# Reading an Interface One Swap at a Time: a Minibinder against a DUF1878 Family Protein

The target is a DUF1878 family protein from *Halobacillus*; the sequence shown may be one domain of it.

Target sequence: MSKIEGLKGKEFHLKLLLQIDEMSQYPFTKLVVEHGLSEKEYEQTIELVKELYYTYLEELGEGYIHQEHLLFHFAGMLNYKLPVEKTFIAMYEEQIYPGLMAKFIEWTTYKR

The binder is a minibinder of 72 residues.

Starting design: MNVEEMTIEELEEVIDKFFEKYGDRLKEQREIYEEAMRKVPEERKKDKLIYFLMALIEYSELKFGDVEDVLQ

Predicted structure:
């Protein structure tokens, strides 16, 4: 079997996995696959949110109440392949730094 | 203000007014914004502008006080 046939076989298997009902439990992973993020882009996205989460915790410990600048940073630095709101909702649902993602949801829900 | 009903041009104009009024006090935000706008494809542009403006309004009100004059 050629390497090209092997890659086509893996692509088909990925399509089957994406259609499995259990993927509804992994909405951020689904966005990563659907929008074609590379491994590096995925890792950079996780590192971005990790850095924002530690800033969030540090500012809470210093008594800051309003931290909406974190949403500004997320929106600006998030990889352009990913839609802003769908991504932070998906990260919340997949339990990726959910405390911060819940704040992003809270800060944006009131204006809708 | 309903940011979702604003055009791209309206969103950009208000954001630029924040940067003009507050200058270096928003330097970090402006650098992030400008880098993002250089890279973002047109179809994602309004998506980012909405959340930039929402976050900028809340941050600026906390830090600088009433921003109604910028929002006019």
């Amino acid at each position: 079997m050629s390497k090209i046939e092997g890659l086509k076989g893996k692509e088909f298997h990925l399509k089957l996995l994406l259609q499995i009902d259990e993927m509804s439990q992994y909405p951020f992973t689904k966005l990563v696959v659907e929008h074609g993020l590379s491994e590096k882009e995925y890792e950079q996205t996780i590192e971005l949110v990790k850095e924002l989460y530690y800033t969030y915790l540090e500012e809470l410990g210093e008594g800051y109440i309003h931290q909406e600048h974190l949403l500004f940073h997320f929106a600006g630095m998030l990889n352009y392949k990913l839609p802003v709101e769908k991504t932070f909702i998906a990260m919340y649902e997949e339990q990726i730094y959910p405390g911060l993602m819940a704040k992003f949801i809270e800060w944006t829900t009131y204006k809708r | 203000m309903n940011v979702e009903e604003m055009t791209i041009e309206e969103l950009e104009e208000v954001i630029d007014k924040f940067f003009e009024k507050y200058g270096d006090r928003l330097k970090e935000q402006r650098e992030i914004y400008e880098e993002a706008m250089r890279k973002v494809p047109e179809e994602r542009k309004k998506d980012k502008l909405i959340y930039f403006l929402m976050a900028l309004i809340e941050y600026s009100e906390l830090k600088f006080g009433d921003v109604e004059d910028v929002l006019q």

## The site

The binder lies against a stretch of the target running from His66 to Glu85, plus a few residues near the target's C-terminal end, such as Thr108. Part of this surface is helical and rather apolar, with Phe72, Ala75 and Gly76 at its center. Next comes a loop containing Tyr80 and Pro83, and then a second helical part with Val84 and Glu85.

Two binder helices do most of the touching. On helix 1, Gln29, Ile32 and Ala36 face the target's Phe72, His73 and Gly76. On helix 2, Lys48 reaches the target's backbone, Tyr51 sits by Glu85, and Phe52 lies on the Phe72 patch. The binder's Pro41, in the loop between the helices, rests on the target's Tyr80.

Every structure and every binding outcome here is computed; none has been measured. Each candidate is compared with the parent, meaning the best design so far.

## The Phe72 patch and the Glu85 corner

What happens if helix 1 changes at two places, Phe19Tyr/Ile32Ala? In the parent, the binder's Phe19 only grazes the target's Phe72, while Ile32 packs against Phe72, His73 and Gly76. The candidate is expected to be a weaker binder, and the parent stays. The model gives no dependable placement for either new side chain. Alanine's small size may leave the patch poorly covered, but the two swaps cannot be separated.

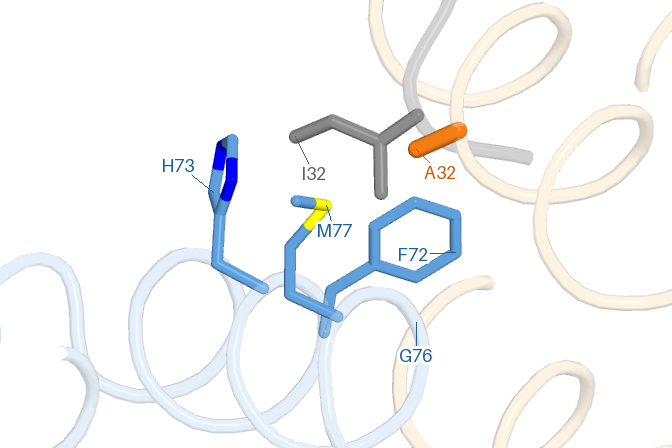
Close-up of Ile32Ala, with the old side chain in gray, the new one in orange and the target's Phe72, His73, Gly76 and Met77 in blue. Throughout, dashed lines are the polar contacts of just the one model drawn; the text counts only contacts that most of the models share.

Can a positive charge replace the ring in Tyr51Arg? The binder's Tyr51 packs on the target's Val84, Glu85 and Thr108, and hydrogen-bonds with Glu85 and Arg112. Predicted affinity is lower, so the parent is kept. The new contacts cannot be read with confidence. Arginine gives up the aromatic ring and brings a positive charge near the target's Arg112, which may be a poor exchange.

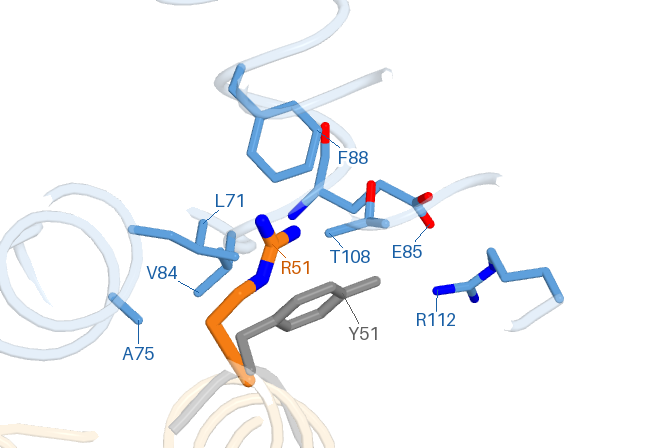
Close-up of Tyr51Arg laid onto the earlier design's pose, with the target's Leu71, Ala75, Val84, Glu85, Phe88, Thr108 and Arg112.

Does helix 2 accept Phe52Lys/Leu62Ile? The binder's Phe52 covers the target's Phe72, Ala75 and Gly76; Leu62, further along, touches His66. The pair is predicted to destabilize the complex, and the parent remains. Neither new side chain has a trustworthy position. A charged lysine is likely to suit the apolar patch badly, though the pairing leaves the blame unassigned.

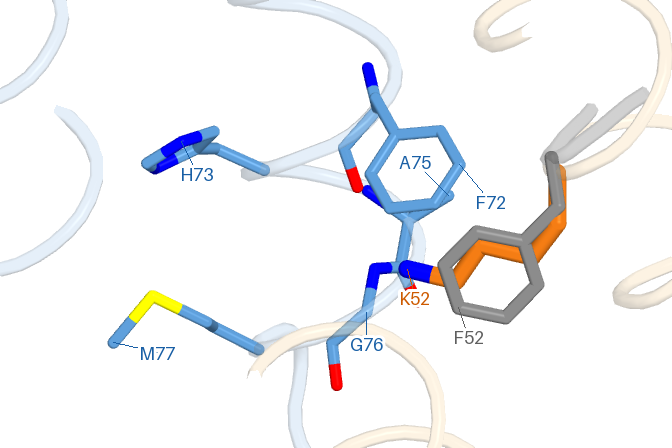
Close-up of Phe52Lys laid onto the earlier design's pose, with the target's Phe72, His73, Ala75, Gly76 and Met77.

## Beside His73 and along the Tyr80 loop

What do two new acids do in Gln29Asp/Lys63Glu? The binder's Gln29 packs on the target's Phe72, while Lys63 has no steady contact with the target. Predicted affinity is much higher, and this candidate becomes the parent. Asp29 still packs on Phe72 and now hydrogen-bonds with the target's His73; the binder's Asp47 also gains contact with Pro83. Glu63 touches nothing steadily. The new hydrogen bond may help, but these contacts hardly account for so large a gain, and the credit cannot be divided.

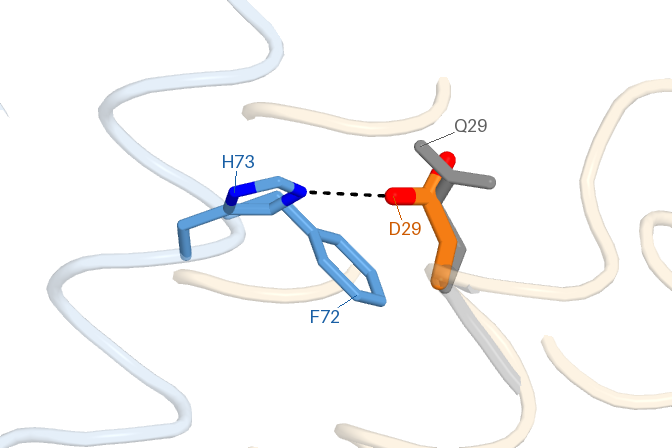
Close-up of Gln29Asp, with the target's Phe72 and His73.

How does the loop region respond to Arg44Lys/Met54Ile? The binder's Arg44 hydrogen-bonds to the backbone of the target's Tyr80 and Lys81 and packs on Tyr80 and Pro83. Met54 packs on Thr108. The double swap is computed to be favorable, and it becomes the new parent. Lys44 keeps only its packing on Tyr80, Ile54 moves to the target's Lys111, and the binder's Val40 now touches Tyr80. With hydrogen bonds lost and little gained, the contacts do not explain the improvement, nor show which swap matters.

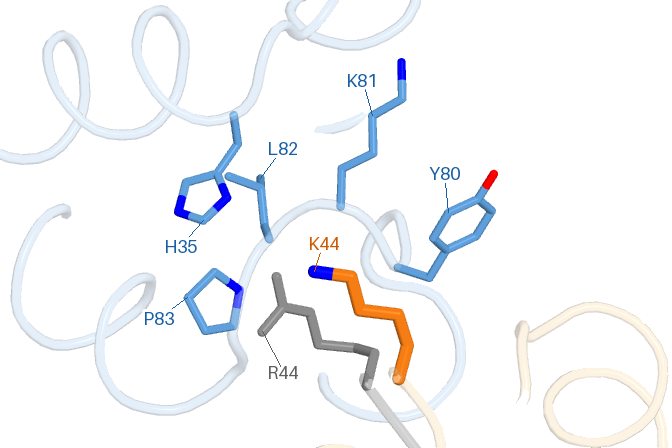
Close-up of Arg44Lys, with the target's His35, Tyr80, Lys81, Leu82 and Pro83.

## From Phe72 to the loop backbone

Is the acid at position 29 needed, or will Asp29Met do? The binder's Asp29 packs on the target's Phe72 and hydrogen-bonds with His73. Predicted affinity is about the same, so the parent stands. Met29 touches the target's His69 and Phe72 without the hydrogen bond, and the binder's Tyr59 loses its contact with His66. Methionine's apolar contact probably offsets the lost polar one, so that hydrogen bond does not look essential.

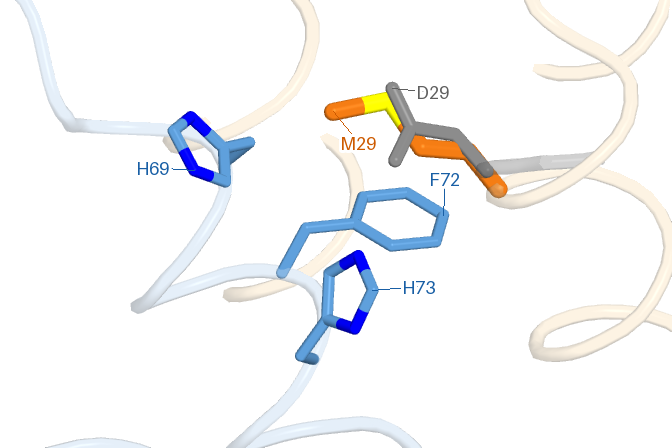
Close-up of Asp29Met, with the target's His69, Phe72 and His73.

Which part of Tyr51 counts, the ring or the hydroxyl? Tyr51Phe asks directly. In the parent, the binder's Tyr51 packs on the target's Val84, Glu85 and Thr108 and hydrogen-bonds with Glu85. The swap is computed to be neutral, and the parent is retained. Phe51 keeps all three packing contacts and loses only the hydrogen bond, which suggests that the ring carries most of the value.

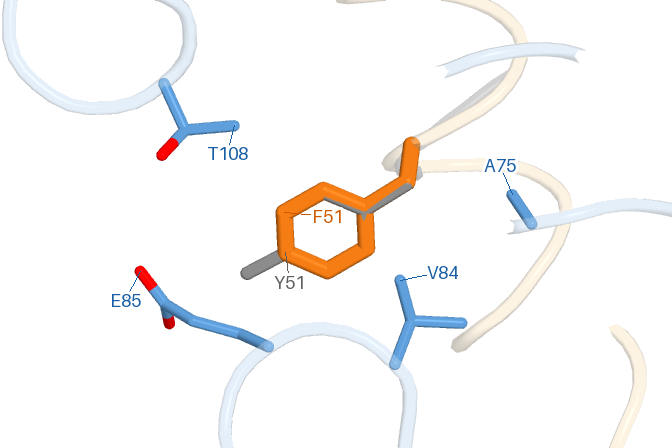
Close-up of Tyr51Phe, with the target's Ala75, Val84, Glu85 and Thr108.

Would more hydrogen bonding help, as in Lys48Arg/Ile57Val? The binder's Lys48 hydrogen-bonds to the backbone of the target's Ala75 and Leu78 and packs on Tyr80; Ile57 has no steady contact. This candidate is expected to be a weaker binder, and the parent holds its place. Arg48 actually reaches more backbone, at Ala75, Leu78, Asn79 and Leu82, and packs on Leu78 and Val84. The binder's Lys44 also gains a hydrogen bond to the backbone of Lys81. Meanwhile, the binder's Val40 loses Tyr80 and Tyr59 loses His66. Arginine's greater bulk may disturb its neighbors, but the contacts alone do not settle it.

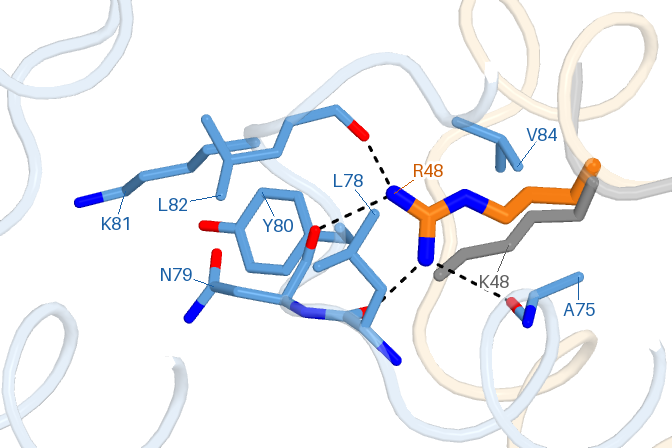
Close-up of Lys48Arg, with the target's Ala75, Leu78, Asn79, Tyr80, Lys81, Leu82 and Val84.

What if position 48 turns apolar, in Lys48Met/Phe52Leu? Here the binder's Lys48 holds the backbone of the target's Ala75 and Leu78 and packs on Tyr80, while Phe52 covers Phe72, Ala75 and Gly76. Predicted affinity decreases sharply, and the parent is unchanged. The model does not place either new side chain reliably. Methionine lacks lysine's charged amine, so the backbone hydrogen bonds are probably lost, but the share due to Phe52Leu is unknown.

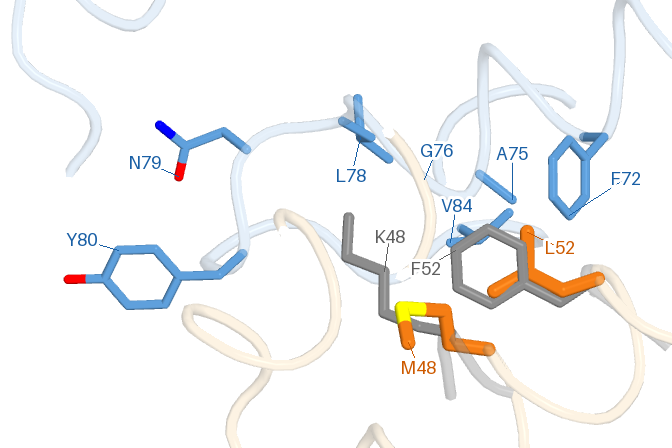
Close-up of Lys48Met and Phe52Leu, with the target's Phe72, Ala75, Gly76, Leu78, Asn79, Tyr80 and Val84.

## The Gly76 face and the Tyr80 contact

Can charge be tolerated at two apolar contacts, in Ile32Lys/Pro41Glu? The binder's Ile32 packs on the target's Phe72, His73 and Gly76, and Pro41 packs on Tyr80. The pair is predicted to destabilize the complex strongly, so the parent stays. No secure contacts emerge for either residue. Both swaps put charge where an apolar side chain had been, a likely cause, although their effects are not isolated.

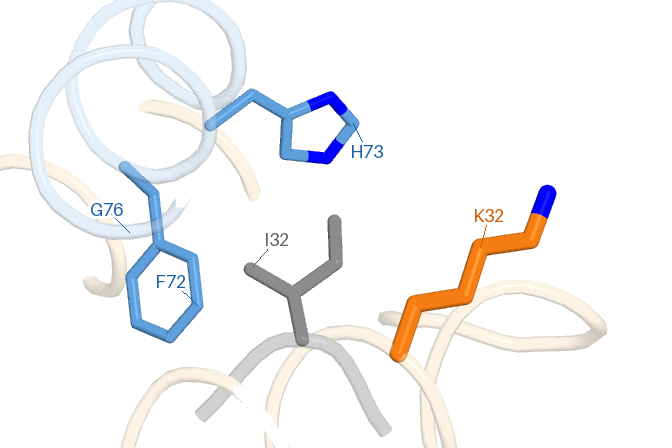
Close-up of Ile32Lys laid onto the earlier design's pose, with the target's Phe72, His73 and Gly76.

Is there space for a larger ring in Phe52Trp? The binder's Phe52 sits against the target's Phe72, Ala75 and Gly76. The swap is computed to be highly unfavorable, and the parent is kept. Tryptophan's position remains uncertain in the model. Its larger ring system may simply be too big for this spot.

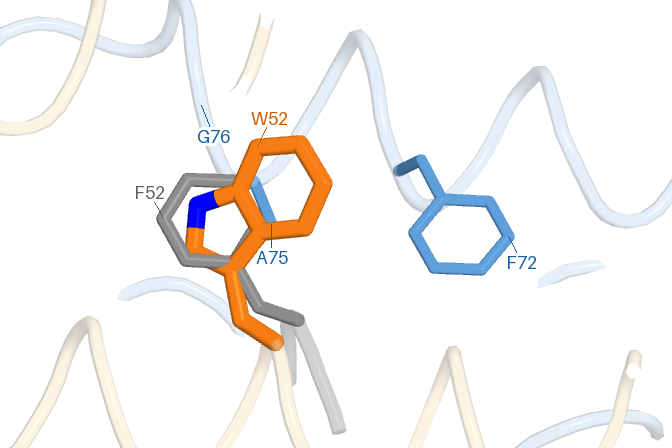
Close-up of Phe52Trp, with the target's Phe72, Ala75 and Gly76.

How much rests on the loop proline, tested alone in Pro41Asp? The binder's Pro41 packs on the target's Tyr80. This candidate is expected to be a far weaker binder, and the parent remains. Asp41 has only a trace of contact with Tyr80. The binder's Val40 and Lys44 lose Tyr80 too, and Asp47 loses Pro83, while Lys44 shifts toward the target's Lys81 and Leu82, with a hydrogen bond to the backbone of Lys81. A charged side chain is probably a poor partner for this face of Tyr80.

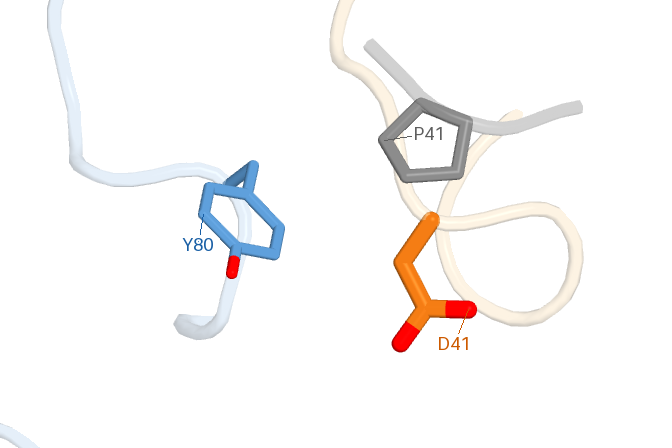
Close-up of Pro41Asp, with the target's Tyr80.

## Glu85, Glu68 and back to Phe72

Can two tyrosines be replaced together, in Tyr33His/Tyr51Leu? The binder's Tyr33 packs on the target's Phe72; Tyr51 packs on Val84, Glu85 and Thr108 and hydrogen-bonds with Glu85. Predicted affinity is much lower, and the parent is not replaced. Neither new residue is placed convincingly. Leucine is apolar but has no aromatic ring, which may matter at position 51; the histidine's part cannot be told apart.

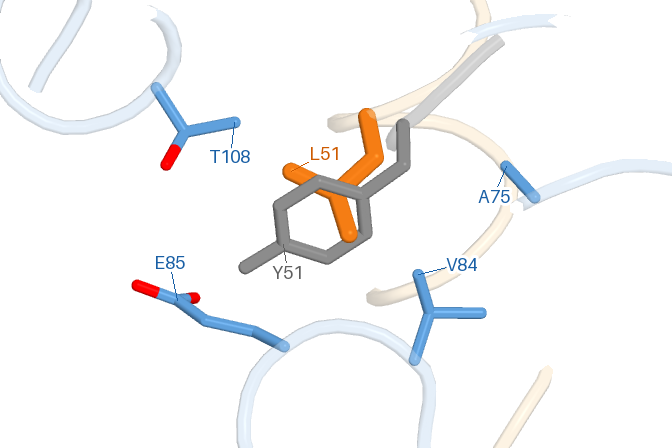
Close-up of Tyr51Leu, with the target's Ala75, Val84, Glu85 and Thr108.

Does it pay to remove a like charge, with Glu58Leu? The binder's Glu58 packs on the target's Glu68, acid beside acid. Predicted affinity barely moves, so the parent carries on. Leu58 still packs on Glu68 and adds the target's Trp107, but the binder's Tyr59 loses His66. The relief of charge and the extra apolar contact may be offset by that loss.

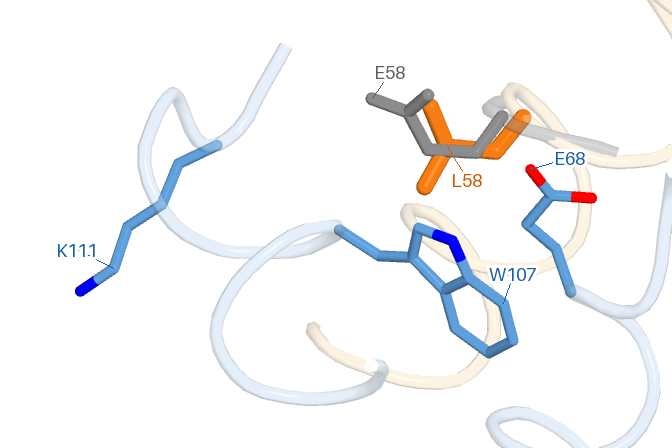
Close-up of Glu58Leu, with the target's Glu68, Trp107 and Lys111.

Do gentler changes suit the patch, as in Ile32Val/Phe52Tyr? The binder's Ile32 packs on the target's Phe72, His73 and Gly76, and Phe52 on Phe72, Ala75 and Gly76. The candidate is predicted to be a far weaker binder, leaving the parent in place. Val32 keeps only His73, Tyr52 loses Ala75, and the binder's Val40 loses Tyr80. Valine is smaller and tyrosine adds a polar hydroxyl, so both may contribute, in unknown proportion.

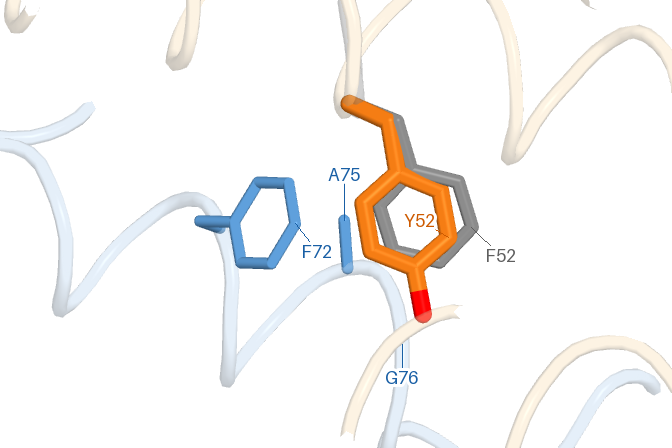
Close-up of Phe52Tyr, with the target's Phe72, Ala75 and Gly76.

What if the ring at 52 gives way to a flexible chain, in Phe52Met? The binder's Phe52 again starts on the target's Phe72, Ala75 and Gly76. This swap is predicted to stabilize the complex, and it is carried forward as the new parent. Met52 keeps all three contacts. Around it, the binder's Ile32 gains the target's Met77 but loses Phe72, and Phe19 loses Phe72 as well. A slim, flexible, apolar side chain may fit this patch better than a rigid ring.

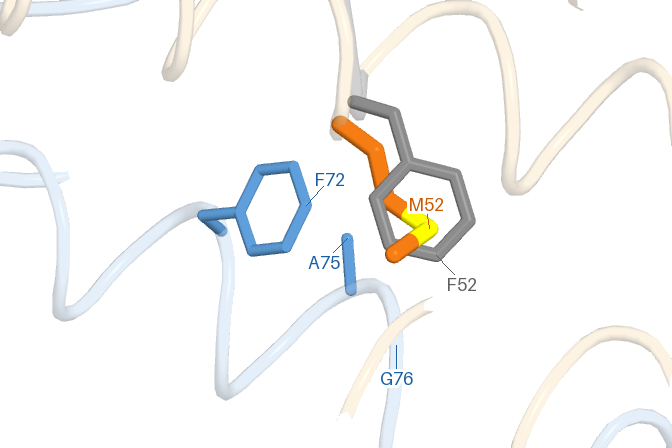
Close-up of Phe52Met, with the target's Phe72, Ala75 and Gly76.

## The two ends of helix 2

Can Leu62Lys make use of the target's acid? The binder's Leu62 packs on the target's His66. Predicted affinity is essentially unchanged, and the parent stays. Lys62 keeps His66 and adds both packing and a salt bridge with Glu68. Opposite charges attract, yet here the salt bridge may do little more than make up for the lost apolar side chain.

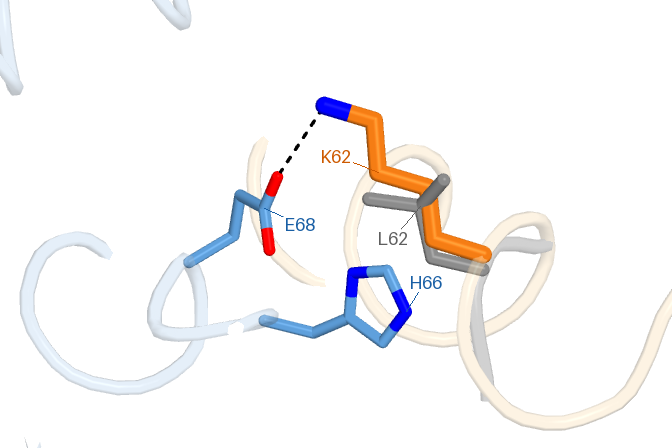
Close-up of Leu62Lys, with the target's His66 and Glu68.

Does a longer acid improve the grip in Asp47Glu? The binder's Asp47 packs on the target's Pro83 and Val84 and hydrogen-bonds to the backbone of Val84. The swap is computed to make no real difference, so the parent is retained. Glu47 keeps these contacts and adds the backbone of Glu85; the binder's Glu35 gains Met77, while Tyr59 loses Glu68. The charge is the same in both, which may be why the longer reach changes so little.

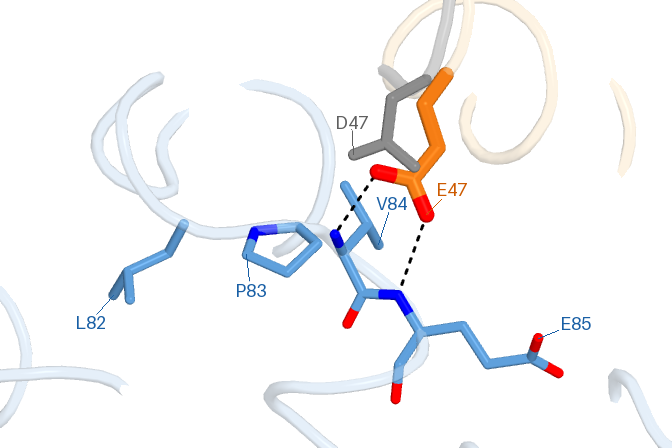
Close-up of Asp47Glu, with the target's Leu82, Pro83, Val84 and Glu85.

## The finished design

The best design overall is the parent created by Phe52Met. It differs from the start by Gln29Asp, Arg44Lys, Phe52Met, Met54Ile and Lys63Glu, and it is predicted to bind much more strongly than the start.

Final design: MNVEEMTIEELEEVIDKFFEKYGDRLKEDREIYEEAMRKVPEEKKKDKLIYMLIALIEYSELEFGDVEDVLQ

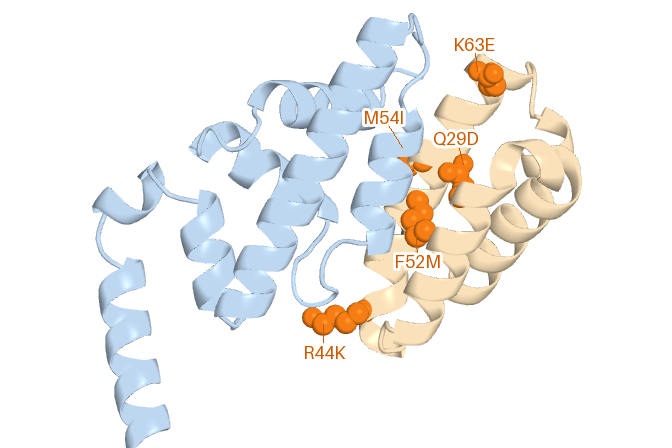
The whole final complex, with the target in pale blue, the binder in pale orange and the side chains that differ from the start as orange spheres.

## What this target wants from a binder

The predictions favor a slim apolar side chain on the target's Phe72, Ala75 and Gly76. At binder position 52, methionine does best and phenylalanine is acceptable, while tryptophan alone costs a great deal. Lysine, leucine and tyrosine also fail there, but only alongside other swaps. Isoleucine is the safe choice at position 32: alanine, valine and lysine all appear in weaker candidates, each with a partner change.

Against the target's Tyr80, the predictions favor keeping Pro41. Aspartate alone is heavily penalized, and glutamate fares no better in a pair. Near the target's Val84, Glu85 and Thr108, position 51 wants an aromatic ring; the hydroxyl seems optional. Lys48, which holds the target's backbone, is best left alone, though both of its replacements were tested in pairs.

Other positions are more forgiving. Aspartate and methionine score alike at 29, as do aspartate and glutamate at 47, glutamate and leucine at 58, and leucine and lysine at 62. The gains from Gln29Asp/Lys63Glu and from Arg44Lys/Met54Ile belong to the pairs, not to any single residue.

What to avoid, on these predictions, is charge on the Phe72 patch or against Tyr80, and excess bulk at position 52. Nor should hydrogen bonds simply be counted: some candidates gain them without improving, and one improves while losing them.